Editing a minibinder against a HEAT repeat protein

The target is a HEAT repeat domain-containing protein from Bacteroidales, or possibly one domain of it.

Target sequence: MENKQDILKQLSSNDMDVVRGAIEQIKQEGDISIAPELLDILLQSQDPNMITNLTALLSDVKESDFKTVLMDKLINAPDRSGKANLLRICWESAIDFSEYLDVFVDMLLHEDFITALEASTVIENLHGNIPEEKIHIAIQRLKSESNESNAFLLEGTIPHLEEMLLKEEEEEEEEHHHDHGHDCSCHCHD

Starting binder sequence: MIRLSPDLTPEDVDEAMAEVISSEDPIEAFKEVFRAMRRLSSEDLSELILEFRRQFSDYFITNRQ

Predicted structure:
């Protein structure tokens, strides 16, 4: 992003055509170095159009470095900020956030219902490799630290985590019996 | 009255959301409808059920602020 300050000024404009133009420029350049500032806007914005547009933009980011930037902003986000907006990116993005399972469990257990609902949605969309020990810890925490206010969220979250454990066991057995011959149809789609 | 059938459509999701939002207790209504949708679910319905969650959160995000 060659002129980050001009883009940020345009995003702050009261003219929605100027704001949309800035978003389009970010999309076309594909340089996500402005991501920290966009995430700050998402955390603080009360404008539904800005939230929708920035969430969609950031959910399309594919650079793996974005994962750390997003999660640092989420973990350090102030109380009563737009944490739910950042969690939405975590489950709409193609990037794999599975290594942050413990963060999403913490938010499910401790945030308000809507933010916790977004966190549960992130967990239920995780498909990456997670060490079995971390999955067991997550399930144990959910069962032992939940209360009536978040019990509903566990109804989908715990079965998903248990399913992830079963899939890892099946893959280990198949890997030992199928040590090669990875047909693209087994792991990727045409 | 929310009608839920195995042939769930995007229009059914929109109707269900309208009834949830208009209820006396939207969070409890959401929980009830979501459980019912989950019982009907097949792999083909998972995207519609995810859309229902998305719409519910969006409603509260835009109305909390």
């Amino acid at each position: 992003m060659e002129n980050k300050q001009d883009i940020l000024k345009q995003l702050s404009s009261n003219d929605m055509d100027v704001v949309r133009g800035a978003i389009e420029q970010i999309k076309q350049e594909g340089d996500i170095s402005i991501a920290p500032e966009l995430l700050d806007i998402l955390l603080q914005s009360q404008d539904p159009n800005m939230i929708t547009n920035l969430t969609a933009l950031l959910s399309d980011v594919k650079e793996s470095d974005f994962k750390t930037v997003l999660m640092d902003k989420l973990i350090n986000a102030p109380d009563r900020s737009g944490k739910a907006n950042l969690l939405r990116i975590c489950w709409e993005s193609a990037i794999d956030f599975s290594e942050y399972l413990d963060v999403f469990v913490d938010m499910l257990l401790h945030e308000d219902f809507i933010t916790a609902l977004e966190a549960s949605t992130v967990i239920e969309n995780l498909h990456g490799n997670i060490p079995e020990e971390k999955i067991h810890i997550a399930i144990q925490r959910l069962k032992s630290e939940s209360n009536e206010s978040n019990a509903f969220l566990l109804e989908g979250t715990i079965p998903h985590l248990e399913e992830m454990l079963l899939k890892e066991e099946e893959e280990e057995e198949e890997e030992h019996h199928h040590d090669h011959g990875h047909d693209c149809s087994c792991h990727c789609h045409d | 009255m929310i009608r839920l059938s195995p042939d769930l459509t995007p229009e059914d999701v929109d109707e269900a959301m309208a009834e949830v939002i208009s209820s006396e207790d939207p969070i409890e209504a959401f929980k009830e409808v979501f459980r019912a949708m989950r019982r009907l679910s097949s792999e083909d319905l998972s995207e519609l059920i995810l859309e229902f969650r998305r719409q519910f959160s969006d409603y509260f995000i835009t109305n909390r602020q």

All structures and binding effects described here are computed predictions, and none has been measured.

Trial 1. What does K31→R/L50→F do to the starting binder? K31, in the binder's second helix, packs against the target's F113 and F152. L50, in its third helix, rests on the target's W91.

Result: The pair is predicted to destabilize the complex greatly, and the starting binder remains the working design. R31 keeps the target's F152 and reaches S149, hydrogen bonding to its backbone, but leaves F113. F50 leaves W91 and only grazes the target's T52 and R88. The binder shifts, and its R54 loses a salt bridge to the target's E92. A rigid ring may fit poorly where leucine sat, though either edit could be responsible.

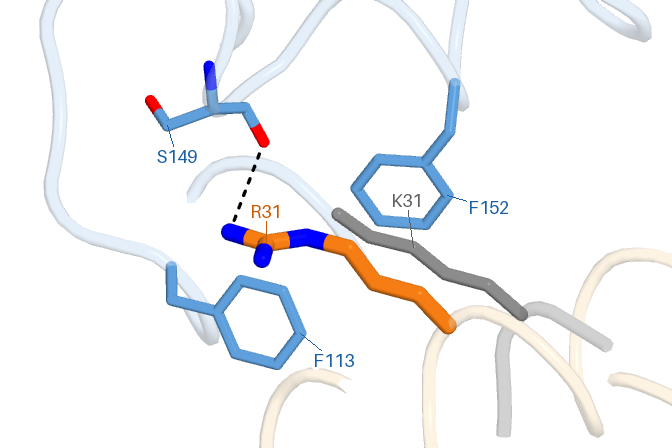
K31→R near the target's F113, S149 and F152, with the old side chain in gray, the new one in orange and target residues in blue. Only one of the repeated predictions is pictured each time, with dashes for its possible hydrogen bonds; the discussion ignores those that don't recur across predictions.

Trial 2. How does F30→M/R35→L fare? Both positions are in the binder's second helix. F30 lies against the target's F113, L117 and F152, while R35 packs on F152 and forms a salt bridge with the target's E155.

Result: These edits are expected to hurt badly and are dropped. M30 touches only L117, losing both aromatic partners. L35 lies against E155 but has no charge to pair with it, and it no longer reaches F152. The loss of ring packing and the loss of the salt bridge are both plausible causes, and this trial cannot separate them.

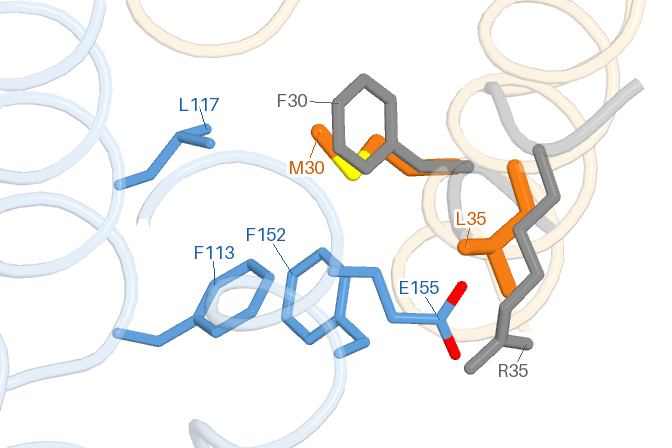
F30→M/R35→L with the target's F113, L117, F152 and E155.

Trial 3. What happens with R38→D/R53→E? The binder's R38, in the second helix, and R53, in the third, each form a salt bridge with the target's E124. R53 also packs against the target's L117 and T121 and hydrogen bonds to S120 and T121.

Result: A large destabilization is predicted, so the working design stays as it is. The variant has no reliable placement on the target, leaving no new contacts to read. The likely trouble is that two acids now face E124 where two positive side chains paired with it. Glutamate also cannot donate hydrogen bonds as arginine does.

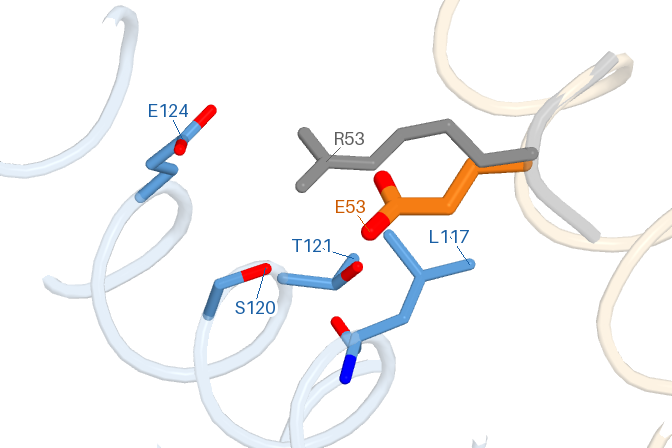
R53→E, with the variant laid onto the earlier design's pose, beside the target's L117, S120, T121 and E124.

Trial 4. What is the effect of F34→E? F34 sits in the binder's second helix and packs against the target's F152.

Result: This edit is predicted to stabilize the complex, and it enters the working design. E34 still lies against F152, as the carbon portion of a glutamate can. Elsewhere, the binder's R54 gains packing on the target's R88, and the binder's F56 loses touch with the target's L117. These contacts do not clearly explain the gain. One possibility is that an acid sits well among the binder's nearby K31, R35 and R38, helping to hold them and their helix in place.

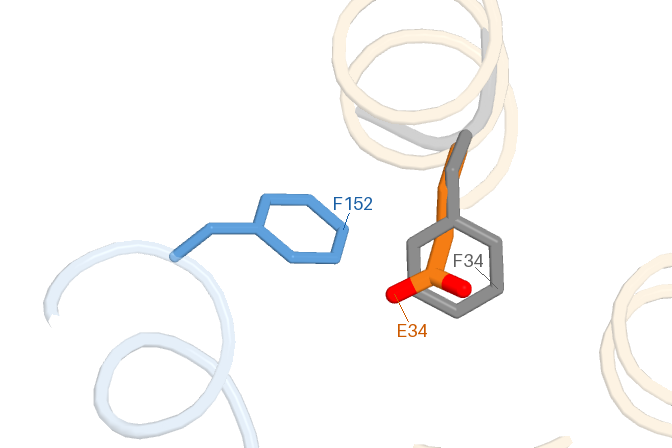
F34→E beside the target's F152.

Trial 5. Does K31→E change anything? In the working design, the binder's K31 still lies across the target's F113 and F152.

Result: Predicted binding is about the same, and K31 is retained. E31 keeps F152 and gives up F113. Since reversing the charge matters so little, this position probably contributes through the carbon chain that lysine and glutamate share.

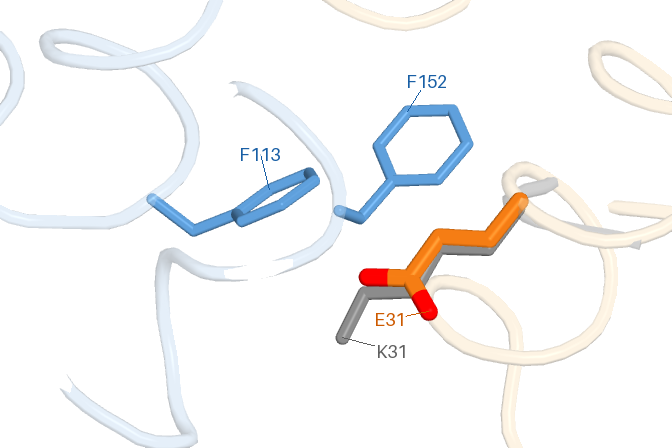
K31→E with the target's F113 and F152.

Trial 6. What comes of D44→T/L45→R? D44, in a binder loop, is close to the like charge of the target's E163. L45, at the start of the third helix, packs against the target's T121 and E124.

Result: The pair is expected neither to help nor to hurt, and it is not adopted. Neither T44 nor R45 keeps a lasting contact with the target. Relief from repulsion may offset the lost packing, or both positions may simply matter little.

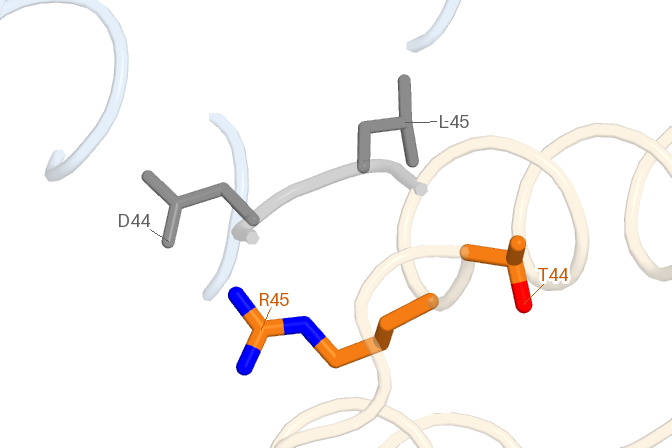
D44→T/L45→R, with the old binder laid onto the new pose and no target residue near enough to be drawn.

Trial 7. How does the complex respond to S46→K/L50→D? Both positions lie in the binder's third helix. S46 has no persistent partner on the target, and L50 packs against the target's W91.

Result: Together the edits are expected to help, and both join E34 in the working design. K46 hydrogen bonds to the target's N125 and to the backbone of its E124. D50 stays against W91 and also hydrogen bonds to N125. Lysine seems to supply the reach that serine lacked, while aspartate adds a polar contact without giving up the tryptophan. One helical turn apart, their opposite charges may also steady each other. Neither edit is tested alone, so the credit belongs to the pair.

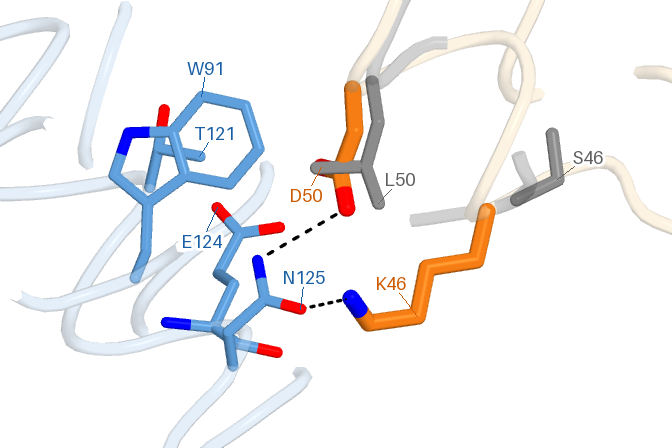
S46→K/L50→D with the target's W91, T121, E124 and N125.

Trial 8. Where does E34→K/D58→G lead? The binder's E34 rests on the target's F152. D58, in the binder's third helix, makes a salt bridge with the target's R88.

Result: The predicted effect is strongly destabilizing, and both edits are discarded. No dependable bound arrangement emerges for this variant. Glycine removes the side chain that paired with R88 and tends to weaken a helix, while K34 adds another positive charge among the binder's K31, R35 and R38. Either change, or both, could account for the loss.

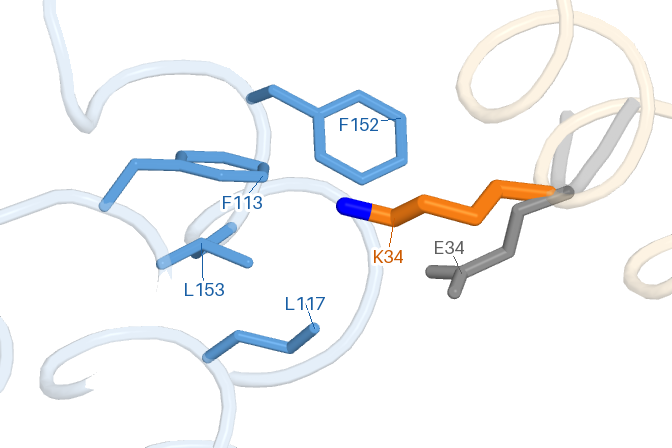
E34→K, with the variant laid onto the earlier design's pose, near the target's F113, L117, F152 and L153.

Trial 9. What about D58→T alone? The edit replaces the binder aspartate that forms the salt bridge with the target's R88.

Result: No appreciable change in binding is predicted, and D58 stays. T58 hydrogen bonds to R88, so a neutral polar group appears able to stand in for the acid. Losing the charge at position 58 is therefore unlikely to explain trial 8 by itself, although this does not settle whether G58 or K34 does the damage there.

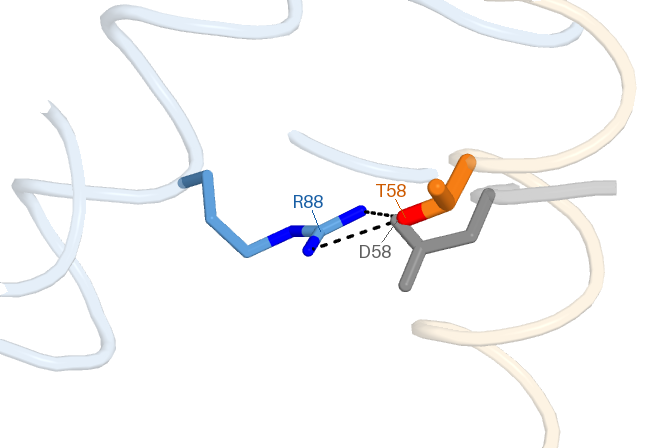
D58→T beside the target's R88.

Trial 10. What does K31→E do now that the working design carries K46 and D50? The binder's K31 packs against the target's F113 and F152, as before.

Result: Once again the edit is expected to make little difference, and it is left out. E31 holds on to F152 alone, while the binder's F56 picks up the target's F113 and the binder's R35 gains packing on the target's E155. Those additions may make up for the lost contact, but trial 5 has the same outcome without them.

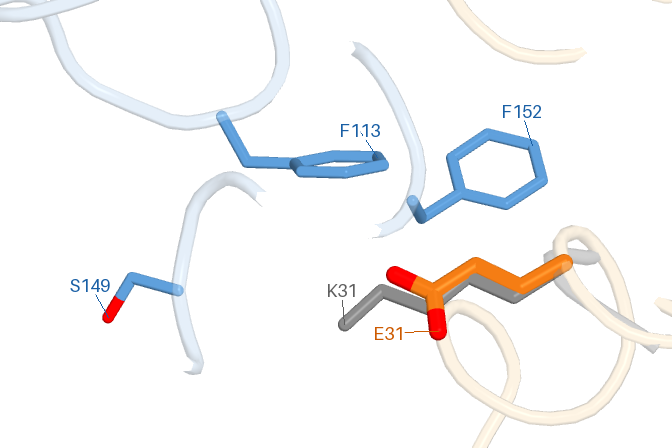
K31→E with the target's F113, S149 and F152.

Trial 11. What follows from F30→I/R54→F? The binder's F30 contacts the target's F113, L117 and F152. R54, in the third helix, packs against the target's W91 and R88 and forms a salt bridge with E92, although it shares R88's positive charge.

Result: This combination is expected to hurt severely, and the working design is unchanged. I30 reaches only F113, and F54 finds no stable partner. The binder moves on the target, and its D58 loses the salt bridge to R88. As in trial 2, a nonaromatic residue at position 30 covers less of the hydrophobic patch. In both trials, however, an arginine salt bridge disappears too, so the importance of the F30 ring remains an inference.

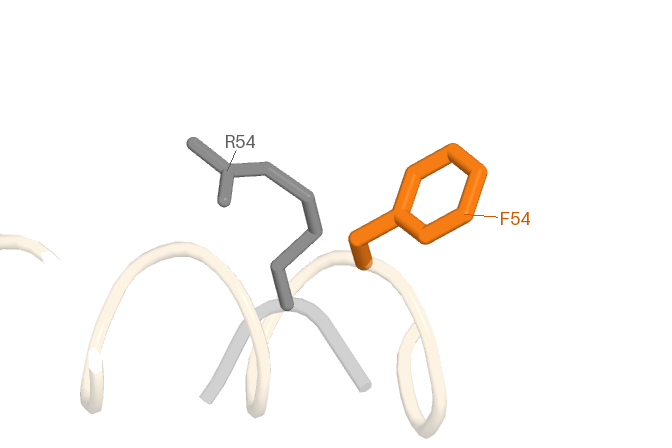
R54→F, with the old binder laid onto the new pose and no target residue close enough to appear.

Trial 12. Does M17→T have an effect? M17 belongs to the binder's first helix and makes no sustained contact with the target.

Result: The modelled complex is about as stable as before, and M17 remains. T17 also stays clear of the target, which probably explains why the swap matters so little.

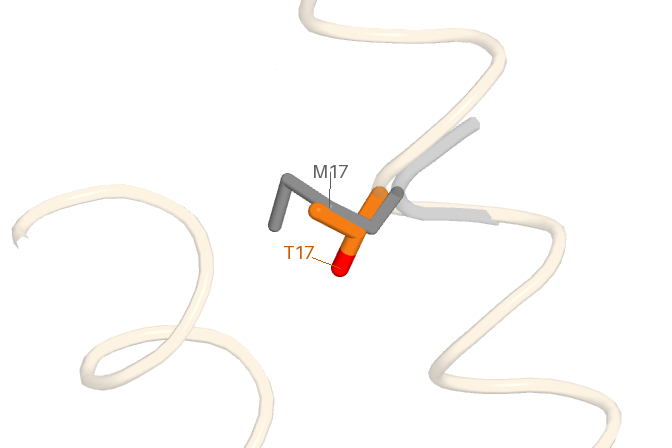
M17→T, with no target residue close enough to be drawn.

Trial 13. How does K31→E/F60→M compare with the working design? The binder's K31 touches the target's F113 and F152, and F60, late in the third helix, packs on the target's I114.

Result: Expected binding is essentially unchanged, so neither edit is carried forward. E31 again keeps only F152. M60 preserves the contact with I114, which the binder's I61 now touches as well. Because K31→E is neutral on its own, methionine appears to be an adequate substitute at position 60, suggesting that I114 does not need an aromatic partner there.

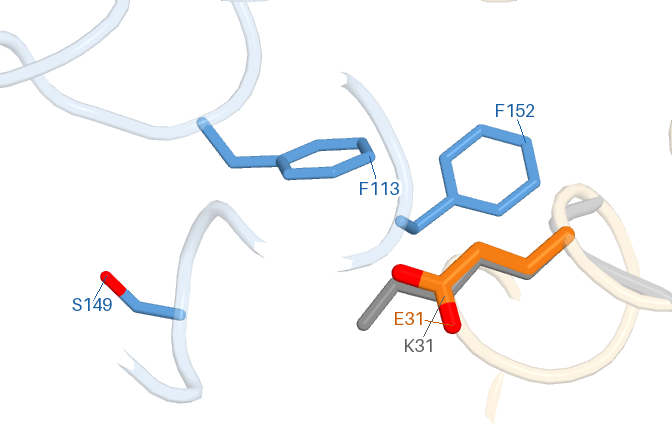
K31→E near the target's F113, S149 and F152.

Trial 14. What does I61→L bring? I61, near the end of the binder's third helix, only brushes the target's I51, A84 and N85.

Result: The edit is predicted to leave stability about where it is, and I61 is kept. L61 packs against the target's A84 and I114, perhaps because leucine branches farther from the backbone. Closer packing at this edge of the interface brings no evident advantage.

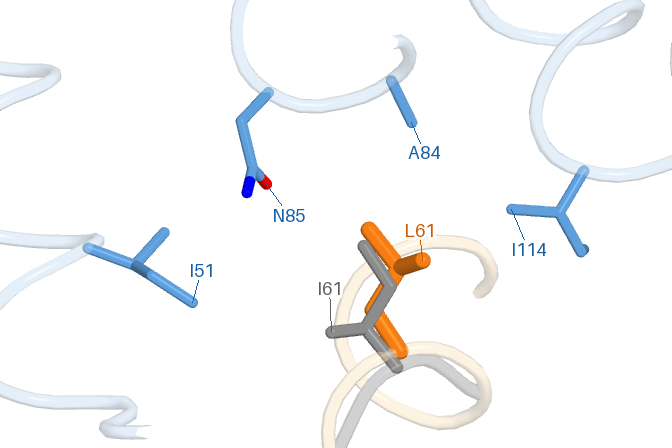
I61→L with the target's I51, A84, N85 and I114.

Trial 15. What happens with S57→D/F60→L? In the binder's third helix, S57 hydrogen bonds to the target's E118, and F60 packs against the target's I114.

Result: The pair is predicted to destabilize the complex, though less than the most damaging edits above, and it is set aside. D57 lies against the target's L117 and E118, replacing a hydrogen bond with two negative charges side by side. L60 still reaches I114, but the binder's F56 loses its contact with that residue. Repulsion from E118 is the likelier cause, given that position 60 tolerates methionine, but a contribution from leucine cannot be excluded.

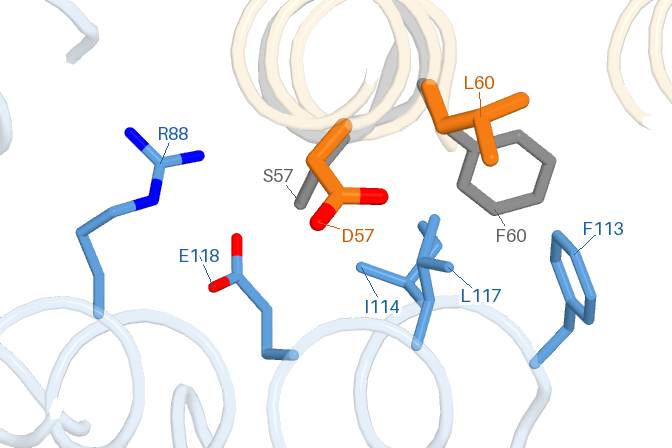
S57→D/F60→L with the target's R88, F113, I114, L117 and E118.

The best design overall is the working design from trial 7, carrying F34→E/S46→K/L50→D. It is predicted to bind better than the starting binder, and its interface is modelled with confidence.

Final binder sequence: MIRLSPDLTPEDVDEAMAEVISSEDPIEAFKEVERAMRRLSSEDLKELIDEFRRQFSDYFITNRQ

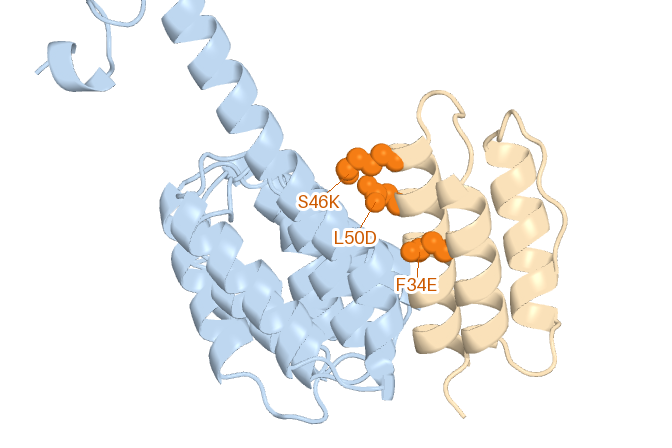
The whole final complex, with the target in pale blue, the binder in pale orange and the side chains that differ from the start as orange spheres.

The predictions favor a binder whose second and third helices cover the target's hydrophobic patch and meet the surrounding polar residues with complementary groups. On the patch, the binder's F30 spans the target's F113, L117 and F152 and is best left aromatic, with I27 adding cover on F113. The binder's F56 and F60 cover the target's I114, and methionine also serves at 60. Beside the target's F152, binder position 34 does better with glutamate than phenylalanine, while position 31 accepts lysine or glutamate.

Around the patch, the favored designs keep the binder's R35 facing the target's E155, R38 and R53 facing E124, and R54 facing E92 and W91. The binder's K46 and D50 are favored as a pair for hydrogen bonding to the target's N125. Position 57 suits a small hydrogen bond donor such as serine opposite the target's E118, and position 58 takes aspartate or threonine opposite the target's R88.

The predictions argue against placing acids opposite the target's E118 or E124, and against trading the salt-bridging arginines for hydrophobic residues. They also disfavor the binder combinations R31 with F50 and K34 with G58. All of these warnings come from paired edits, so they are firmer for the combinations than for any single residue.